# Shaping a minibinder against a DUF424 protein

The target is a protein containing DUF424, a domain of unknown function, from a mine drainage metagenome. The sequence used here may be just one domain of it.

Target sequence: MAPDPVEPDLGYVMRVHRVRAEFLVAACDAELLGRDLPVGTAGRTVKVTPEFYGERRVTRDELLWALQRATIANLLGARTLRLAQEGGFVDPTDAGDLGGVPHAEIFAMLG

Starting minibinder, 83 residues: MRFIFIFKDEDGNFFSQVYRAKEENGKIVELKPLHGIKDEEIILKLKKIKRKEGESLEDYLQRIAEAFAEEFGLEVVKVRILQ

Co-folded model of the target and the binder:
């Protein structure tokens, strides 16, 4: 029998944006903070900022707990996407990337 | 109010734009990007779009999202109001 891969416990940052009925989880691999990533063919970039994705390192359990409550999620990075996929929050066929960095947007509500 | 536009690019990747806005007399008087592309020219263009007589907020925001999408070559996927 083969053991499962070990994932780092604190390789993520996360910020919860709560406004009334919305629970937006923005999370990414911690090492991505500060990068500029391309957006499609628009010739523009989006900066990965702690103001949106968070500054405090969180555990995998903390991130999974937040995703269970999320109405919207914005997930960025290979480690973050793998965790979300293993937790059943992201269908692998719906994951994409920003400049080769895995990325997903999740709308937890039906509709 | 706050709202999120979710777009899809030509490669099928999703991208979100989050704004904080104030509406007065059927138009957006303040529009600040909280996440996404930060471009003053698109902000000015979007603020010129006025809400039509009898138009729901959802339909109004859809038209704003379509204008953004046209400027940057994106497809509108979803528009949500984050009160």
């Amino acid at each position: 029998m083969a053991p499962d891969p070990v994932e780092p416990d604190l390789g993520y940052v996360m910020r919860v944006h709560r406004v009334r009925a919305e629970f937006l989880v923005a999370a990414c691999d911690a090492e991505l903070l500060g990068r500029d990533l391309p957006v499609g063919t628009a010739g523009r970039t989006v900066k990965v900022t702690p103001e949106f994705y968070g500054e405090r390192r969180v555990t995998r359990d903390e991130l999974l707990w937040a995703l269970q409550r999320a109405t919207i999620a914005n997930l960025l990075g290979a480690r973050t996407l793998r965790l979300a996929q293993e937790g059943g929050f992201v269908d692998p066929t719906d994951a994409g990337d920003l400049g080769g960095v895995p990325h997903a947007e999740i709308f937890a509500m039906l509709g | 109010m706050r709202f999120i536009f979710i777009f899809k690019d030509e490669d099928g990747n999703f991208f979100s734009q989050v704004y904080r806005a104030k509406e007065e007399n059927g138009k957006i008087v303040e529009l600040k990007p909280l996440h996404g592309i930060k471009d003053e020219e698109i902000i000015l263009k979007l603020k010129k779009i006025k809400r039509k007589e009898g138009e729901s907020l959802e339909d109004y925001l859809q038209r704003i999202a379509e204008a953004f999408a046209e400027e940057f070559g994106l497809e509108v996927v979803k528009v949500r109001i984050l009160q």

The site spans target strands carrying E22, I72, N74, E105 and F107, a stretch from V39 to R44, and a helix bearing F52 and Y53. All structures and binding effects here are model predictions, not experimental findings.

Substitutions are always in the binder, and each design is compared with the baseline, the best design up to that point.

## 1. E10Q/F14R

Binder loop residue E10 rests against target T41. F14, in strand 2, touches target E105 and makes a backbone hydrogen bond to target H103. Does E10Q/F14R cost us any binding?

No, it gains predicted binding and becomes the baseline. Q10 has no steady partner, while R14 keeps the old contacts. A positive side chain may suit acidic E105, but neither substitution is tested alone.

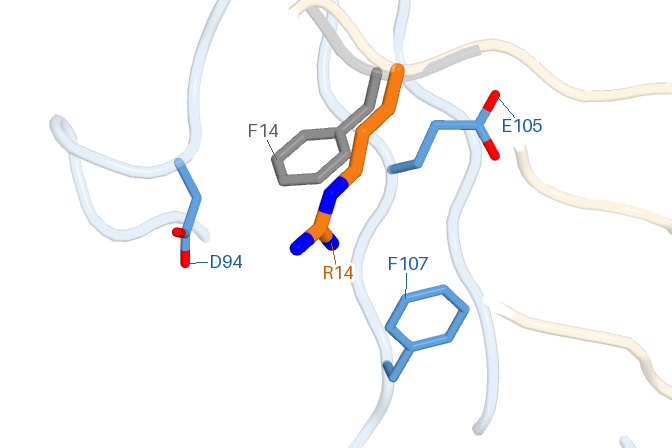
F14R near target D94, E105 and F107, with the old side chain gray, the new one orange and target residues blue. These views use one predicted model apiece and draw its polar contacts as dashes; the text counts only contacts that most of the models share.

## 2. P33R

P33, in binder strand 3, has no steady target contact. Which direction does binding move with P33R?

Upward, in the model, and we keep it. R33 has no steady contact either, though binder R2 gains a hydrogen bond to target H17. Proline lacks a backbone NH, so replacing it may help the strand.

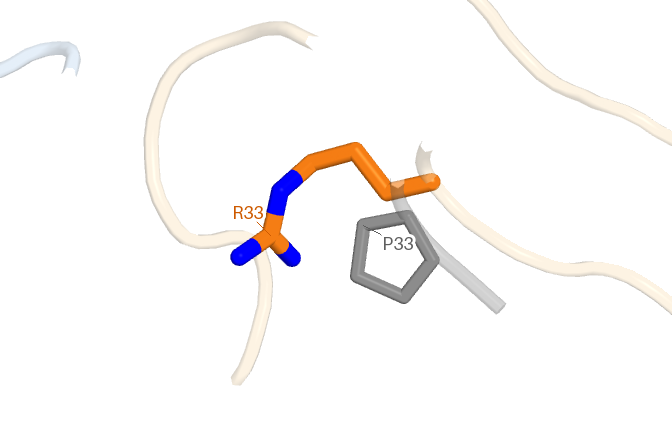
P33R, with no target residue close enough to draw.

## 3. F15L

F15, in binder strand 2, lies against target V39. Is F15L an upgrade?

No, it is a predicted downgrade. Leucine still reaches V39, but probably covers this hydrophobic spot less fully than a broad aromatic ring.

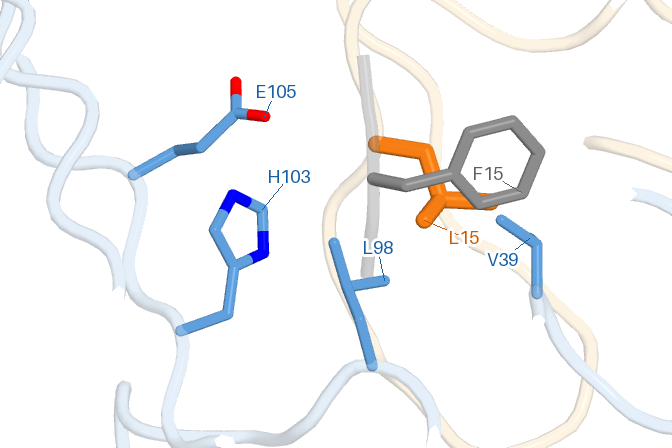
F15L beside target V39, L98, H103 and E105.

## 4. V18L/L82N

Binder V18, in strand 2, meets target F52, and L82, in strand 4, meets target V19 and E22. Do we pay for V18L/L82N?

Yes, predicted binding is lost. L18 adds target H17, while N82 trades E22 for target R20. A polar amide may be a poor partner for V19, though the larger L18 could also be responsible.

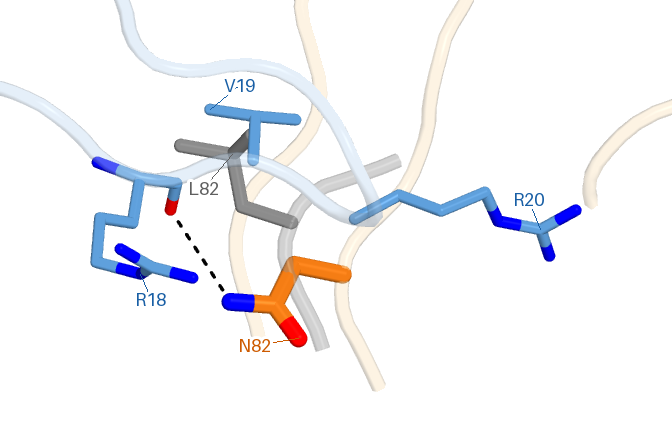
L82N near target R18, V19 and R20, with the old binder laid onto the new pose.

## 5. E41K/R80V/Q83A

Binder E41, in helix 1, forms a salt bridge with target R44. R80, in strand 4, forms another with target E22 and touches target I72, while terminal Q83 grazes target V19 through E22. Which way does E41K/R80V/Q83A take binding?

Sharply downward, by prediction. Both bridges disappear, V80 keeps only I72, and A83 just brushes V19. Reversing a charge near R44 is a plausible culprit, but it is not isolated.

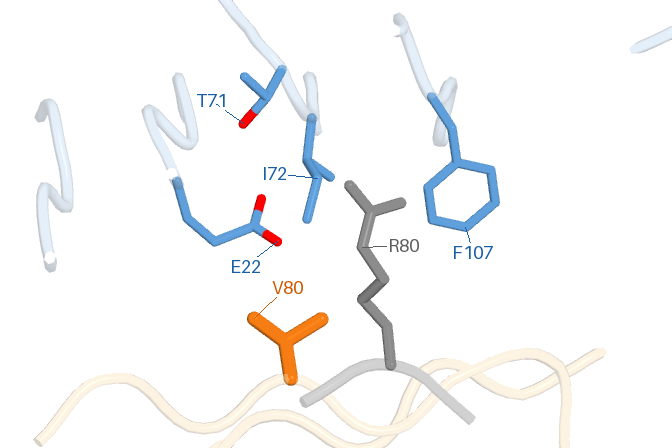
R80V among target E22, T71, I72 and F107.

## 6. L61A

L61, in binder helix 2, makes no steady target contact. Does L61A improve on the baseline?

Yes, it is a predicted upgrade, and we carry it forward. A61 also stays off the target, but binder R14 shifts its backbone hydrogen bond from target H103 to D97, and binder N13 moves from target D97 to G99. The effect is presumably indirect.

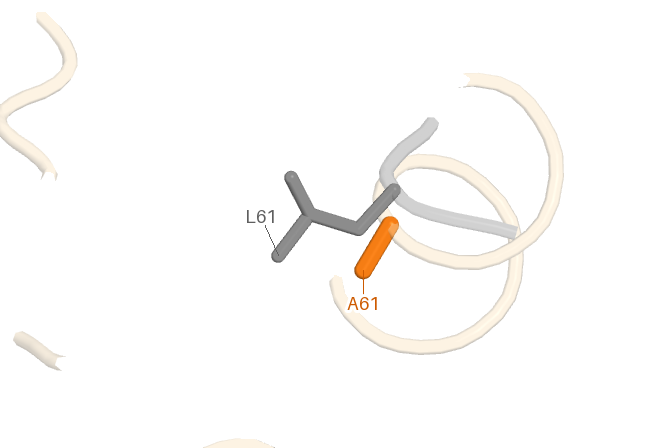
L61A, with no target residue near enough to show.

## 7. I4L/D9Y/L34F/L82P

In binder strand 1, I4 grazes target L24, I72 and F107, and D9 hydrogen-bonds to the backbone of target G40. Binder L34 skims target F52, and L82 lies on target V19, E22 and I72. Does I4L/D9Y/L34F/L82P cost us anything?

Yes, a great deal of predicted binding. The binder shifts: Y9 meets target V39 and R44, F34 spreads onto target H17 and V19, and P82 leaves I72. Binder R14 loses its salt bridge to target E105, and binder R2 approaches like-charged target R20. Added bulk and a strand proline could each disturb the fit.

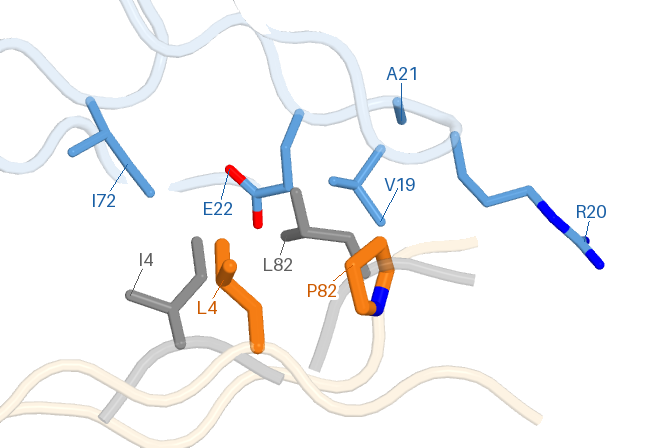
L82P and I4L near target V19, R20, E22 and I72, with the old binder laid onto the new pose.

## 8. I4V/R14E/F15E/R80Y

Binder I4 lightly touches the patch around target F107, and R14 pairs with target E105. F15 nestles against target V39, V46 and L98, while R80 bridges to target E22. Where does binding go with I4V/R14E/F15E/R80Y?

Far downward in the prediction, and the model cannot place the binder reliably. We have no contacts to read, but one acid near E105 and another in a hydrophobic patch are likely liabilities.

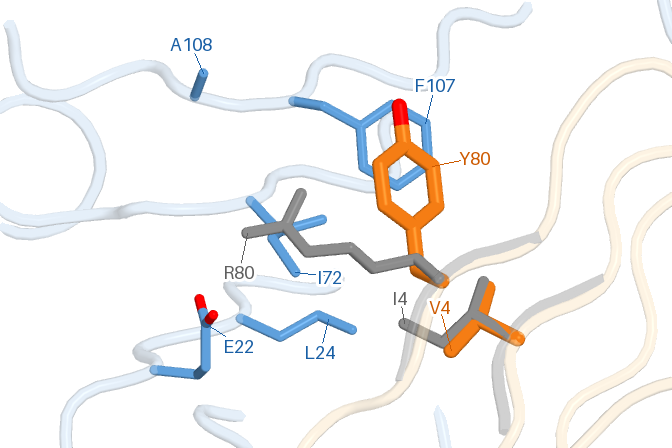
R80Y and I4V near target E22, L24, I72 and F107, with the variant laid onto the earlier design's pose.

## 9. F15I/S16K/G36L/I37V

Next to binder F15 and its hydrophobic patch, S16 hydrogen-bonds to target N74 and E105. Binder loop residues G36 and I37 skim target T45 and V46. Is F15I/S16K/G36L/I37V an upgrade?

No, it is a large predicted downgrade, with no dependable binding arrangement. Lysine may not fit where serine does, and leucine may strain a glycine loop, but these causes cannot be separated.

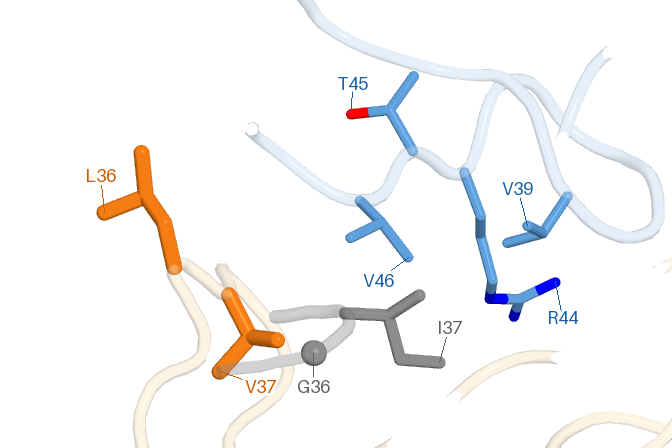
G36L and I37V near target V39, R44, T45 and V46, with the variant laid onto the earlier design's pose.

## 10. H35N

H35, in binder strand 3, sits against target F52 and Y53. Is there a cost to H35N?

No cost; predicted binding holds, and the baseline stays. N35 touches only F52, suggesting that the Y53 contact is dispensable.

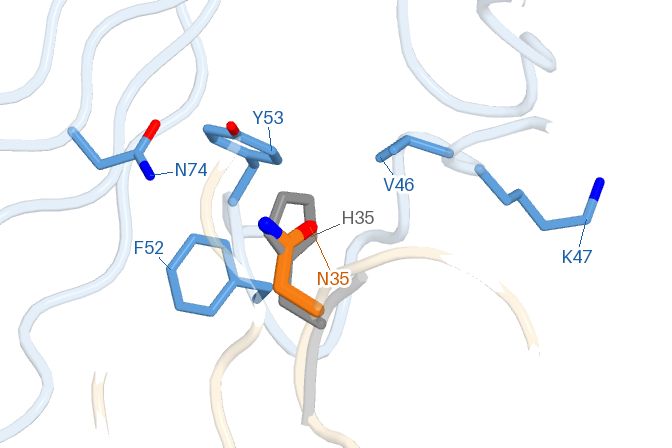
H35N beside target V46, K47, F52, Y53 and N74.

## 11. D11M/R14Y/R80K

Binder loop residue D11 brushes target G40. R14 bonds to target D97 and E105, and R80 contacts target E22, I72 and F107. Which direction does binding move with D11M/R14Y/R80K?

Downward, the model says. M11 settles on G40, and K80 keeps the E22 bridge but leaves F107. Y14 holds only a backbone bond to target H103, and binder F15 slips off target V46 and L98. Losing the charge at 14 or that packing may contribute.

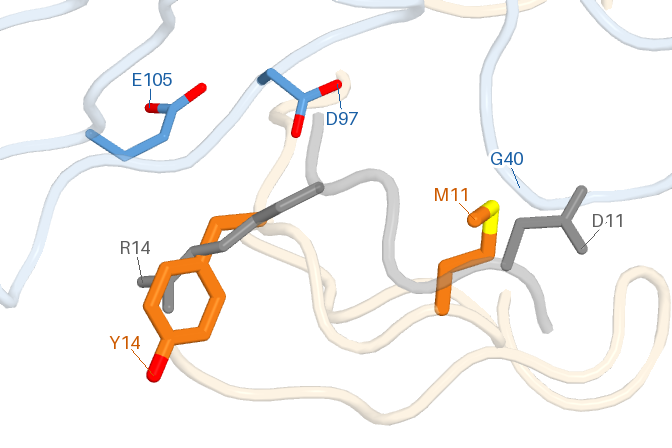
R14Y and D11M with target G40, D97 and E105.

## 12. F15L

In this baseline, binder F15 reaches target V39, V46 and L98. Is F15L an upgrade here?

No, it is again a predicted downgrade. L15 retains only V39, supporting the idea that this patch needs the ring's reach.

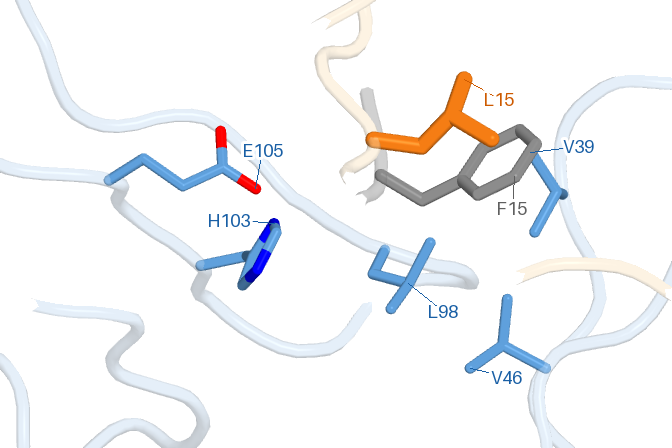
F15L among target V39, V46, L98, H103 and E105.

## 13. H35F

Binder H35 still lies on target F52 and Y53. Does H35F cost us binding?

Yes, the predicted loss is large. F35 adds target V46 and L98, while binder F15 loses V46. The two rings may compete for space, so extra contacts need not mean a better fit.

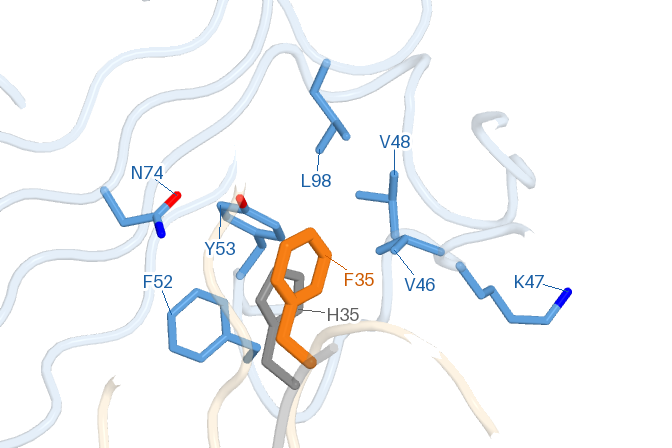
H35F near target V46, F52, Y53 and L98.

## 14. R2M/I6V/Q10E

In binder strand 1, R2 touches target V19, and I6 touches target E105 and F107. Q10 has no steady partner. Which way does R2M/I6V/Q10E move binding?

Upward, by prediction, giving a new baseline. M2 covers target H17 and V19, V6 keeps F107, and the restored E10 forms a salt bridge with target R44. Better hydrophobic and charge matching may together outweigh binder R14's lost bridge to E105.

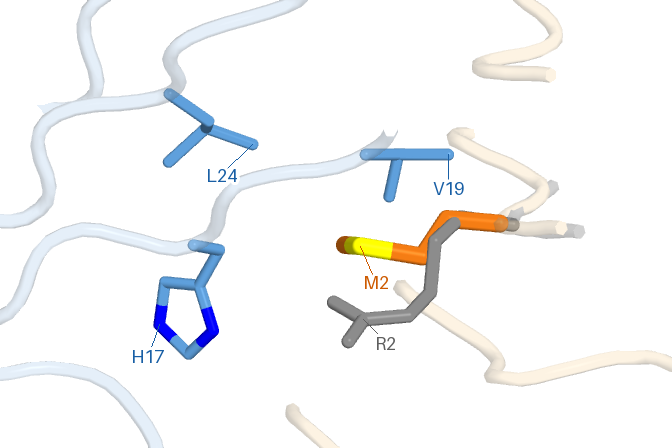
R2M beside target H17, V19 and L24.

## 15. H35F

Binder H35 keeps its contacts with target F52 and Y53. Is H35F an upgrade on this baseline?

No, it is a predicted downgrade, though a smaller one than before. F35 also reaches target V46 and H103, and again the bulkier, nonpolar ring seems to fit poorly.

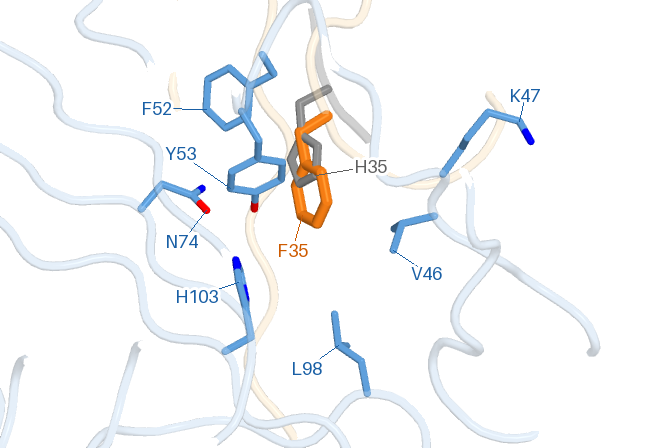
H35F near target V46, F52, Y53 and H103.

## 16. L44K

Binder L44, in helix 1, has no steady target contact. Do we lose anything with L44K?

No, predicted binding holds, and we keep the existing baseline. K44 also stays clear of the target, which probably explains the tolerance.

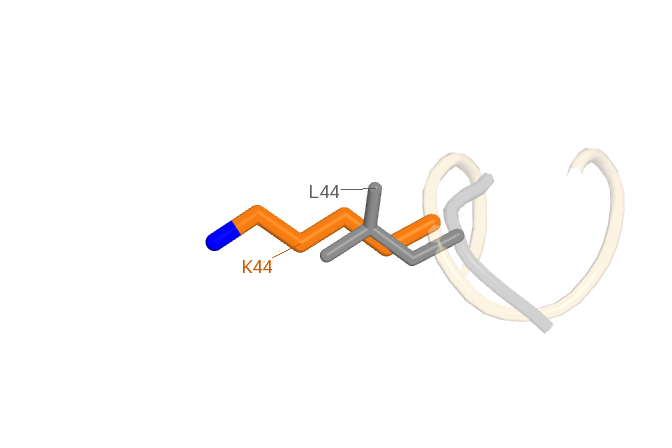
L44K, with no target residue within drawing range.

## 17. D9T/H35N/I43E/F72H

Binder D9 touches target V39 and hydrogen-bonds to target G40, and H35 meets target F52 and Y53. In the binder's helices, I43 has no steady partner, while F72 leans on target R44 and makes a backbone hydrogen bond to it. Where does D9T/H35N/I43E/F72H take binding?

Upward in the model, and all four carry forward. T9 stays against V39 and G40, N35 keeps F52, H72 keeps the backbone bond, and E43 remains off the target. Binder F15 regains target V46, perhaps helped by a smaller neighbor at 35. Yet H35N alone was neutral earlier, so no single substitution earns the credit.

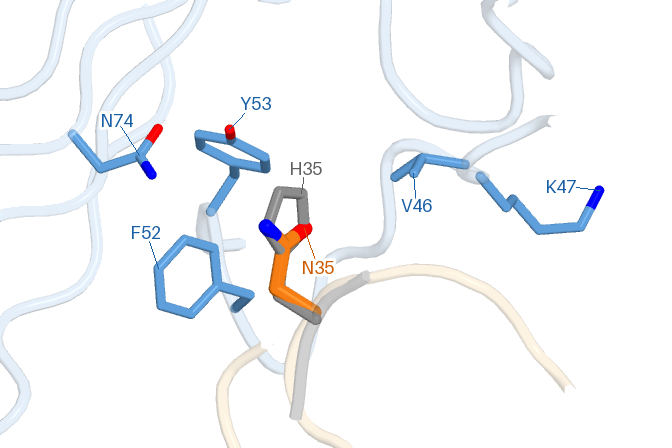
H35N with target V46, K47, F52, Y53 and N74.

## 18. R80P

Binder R80 bridges to target E22 and touches target I72. Is R80P an upgrade?

No, it is a predicted sideways move, and the baseline stands. P80 gives up both contacts and rests on target F107. The salt bridge appears replaceable, so its loss is a doubtful explanation for design 5.

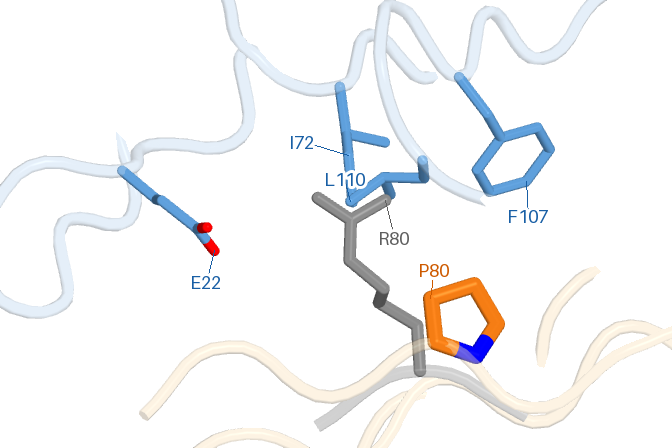
R80P near target E22, I72, F107 and L110.

## 19. R14I/L34V/K78F/L82I

Binder R14 now only grazes target L98, H103 and E105, and L34 skims target H17, T49 and F52. In binder strand 4, K78 lies on target F107, and L82 on target V19, E22 and I72. Does R14I/L34V/K78F/L82I cost us binding?

Yes, predicted binding falls. I14 makes a backbone bond to H103, V34 meets target E51 and F52, F78 keeps F107, and I82 adds target L24. Binder I37 leaves target V39, but the contacts offer no clear explanation.

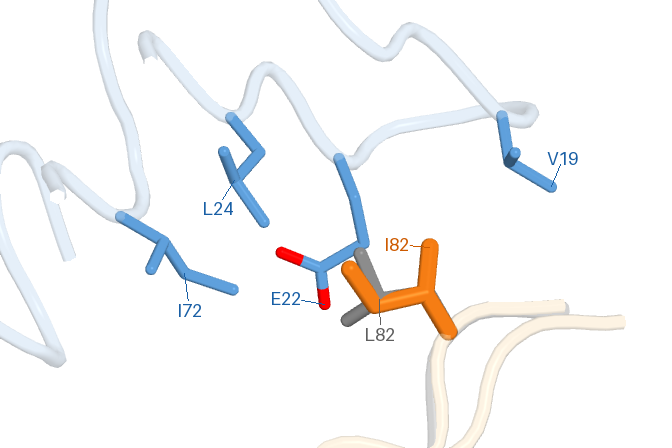
L82I among target V19, E22, L24 and I72.

## What this target wants

Design 17 is the best overall, with a confidently modelled interface and far better predicted binding than the start. It carries R2M/I6V/D9T/F14R/P33R/H35N/I43E/L61A/F72H.

Final sequence: MMFIFVFKTEDGNRFSQVYRAKEENGKIVELKRLNGIKDEEIELKLKKIKRKEGESLEDYAQRIAEAFAEEHGLEVVKVRILQ

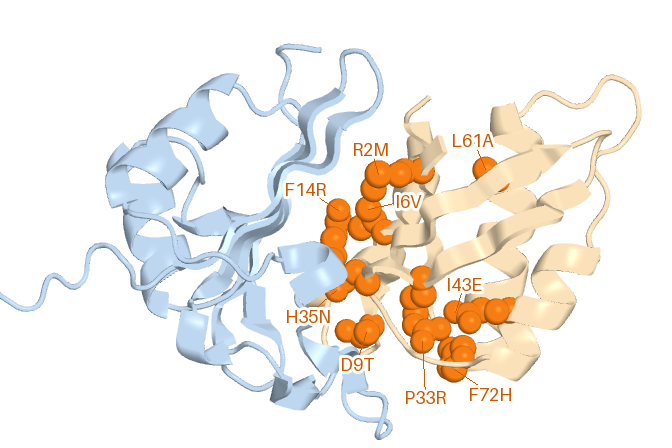
The final complex, with the target pale blue, the binder pale orange and side chains that differ from the start as orange spheres.

The predictions favor phenylalanine at binder position 15, against target V39 and V46, and a modest polar residue at 35, asparagine or histidine, beside target F52. Each preference holds on more than one baseline.

Other features of the favored interface rest on combined substitutions or were never varied alone. Binder M2 and L82 give hydrophobic cover to target V19, while I4, V6 and K78 lie on target F107. Small, polar binder S16 hydrogen-bonds to target E105, and acidic binder E10 pairs with target R44. Arginine is the best-supported choice at binder 14, whereas position 80 can do without its charge. Away from the interface, the predictions also favor binder R33 and A61.

They argue against leucine at 15 and phenylalanine at 35. More tentatively, they discourage acids at 14 and 15, lysine at 16 or 41, and asparagine or proline at 82.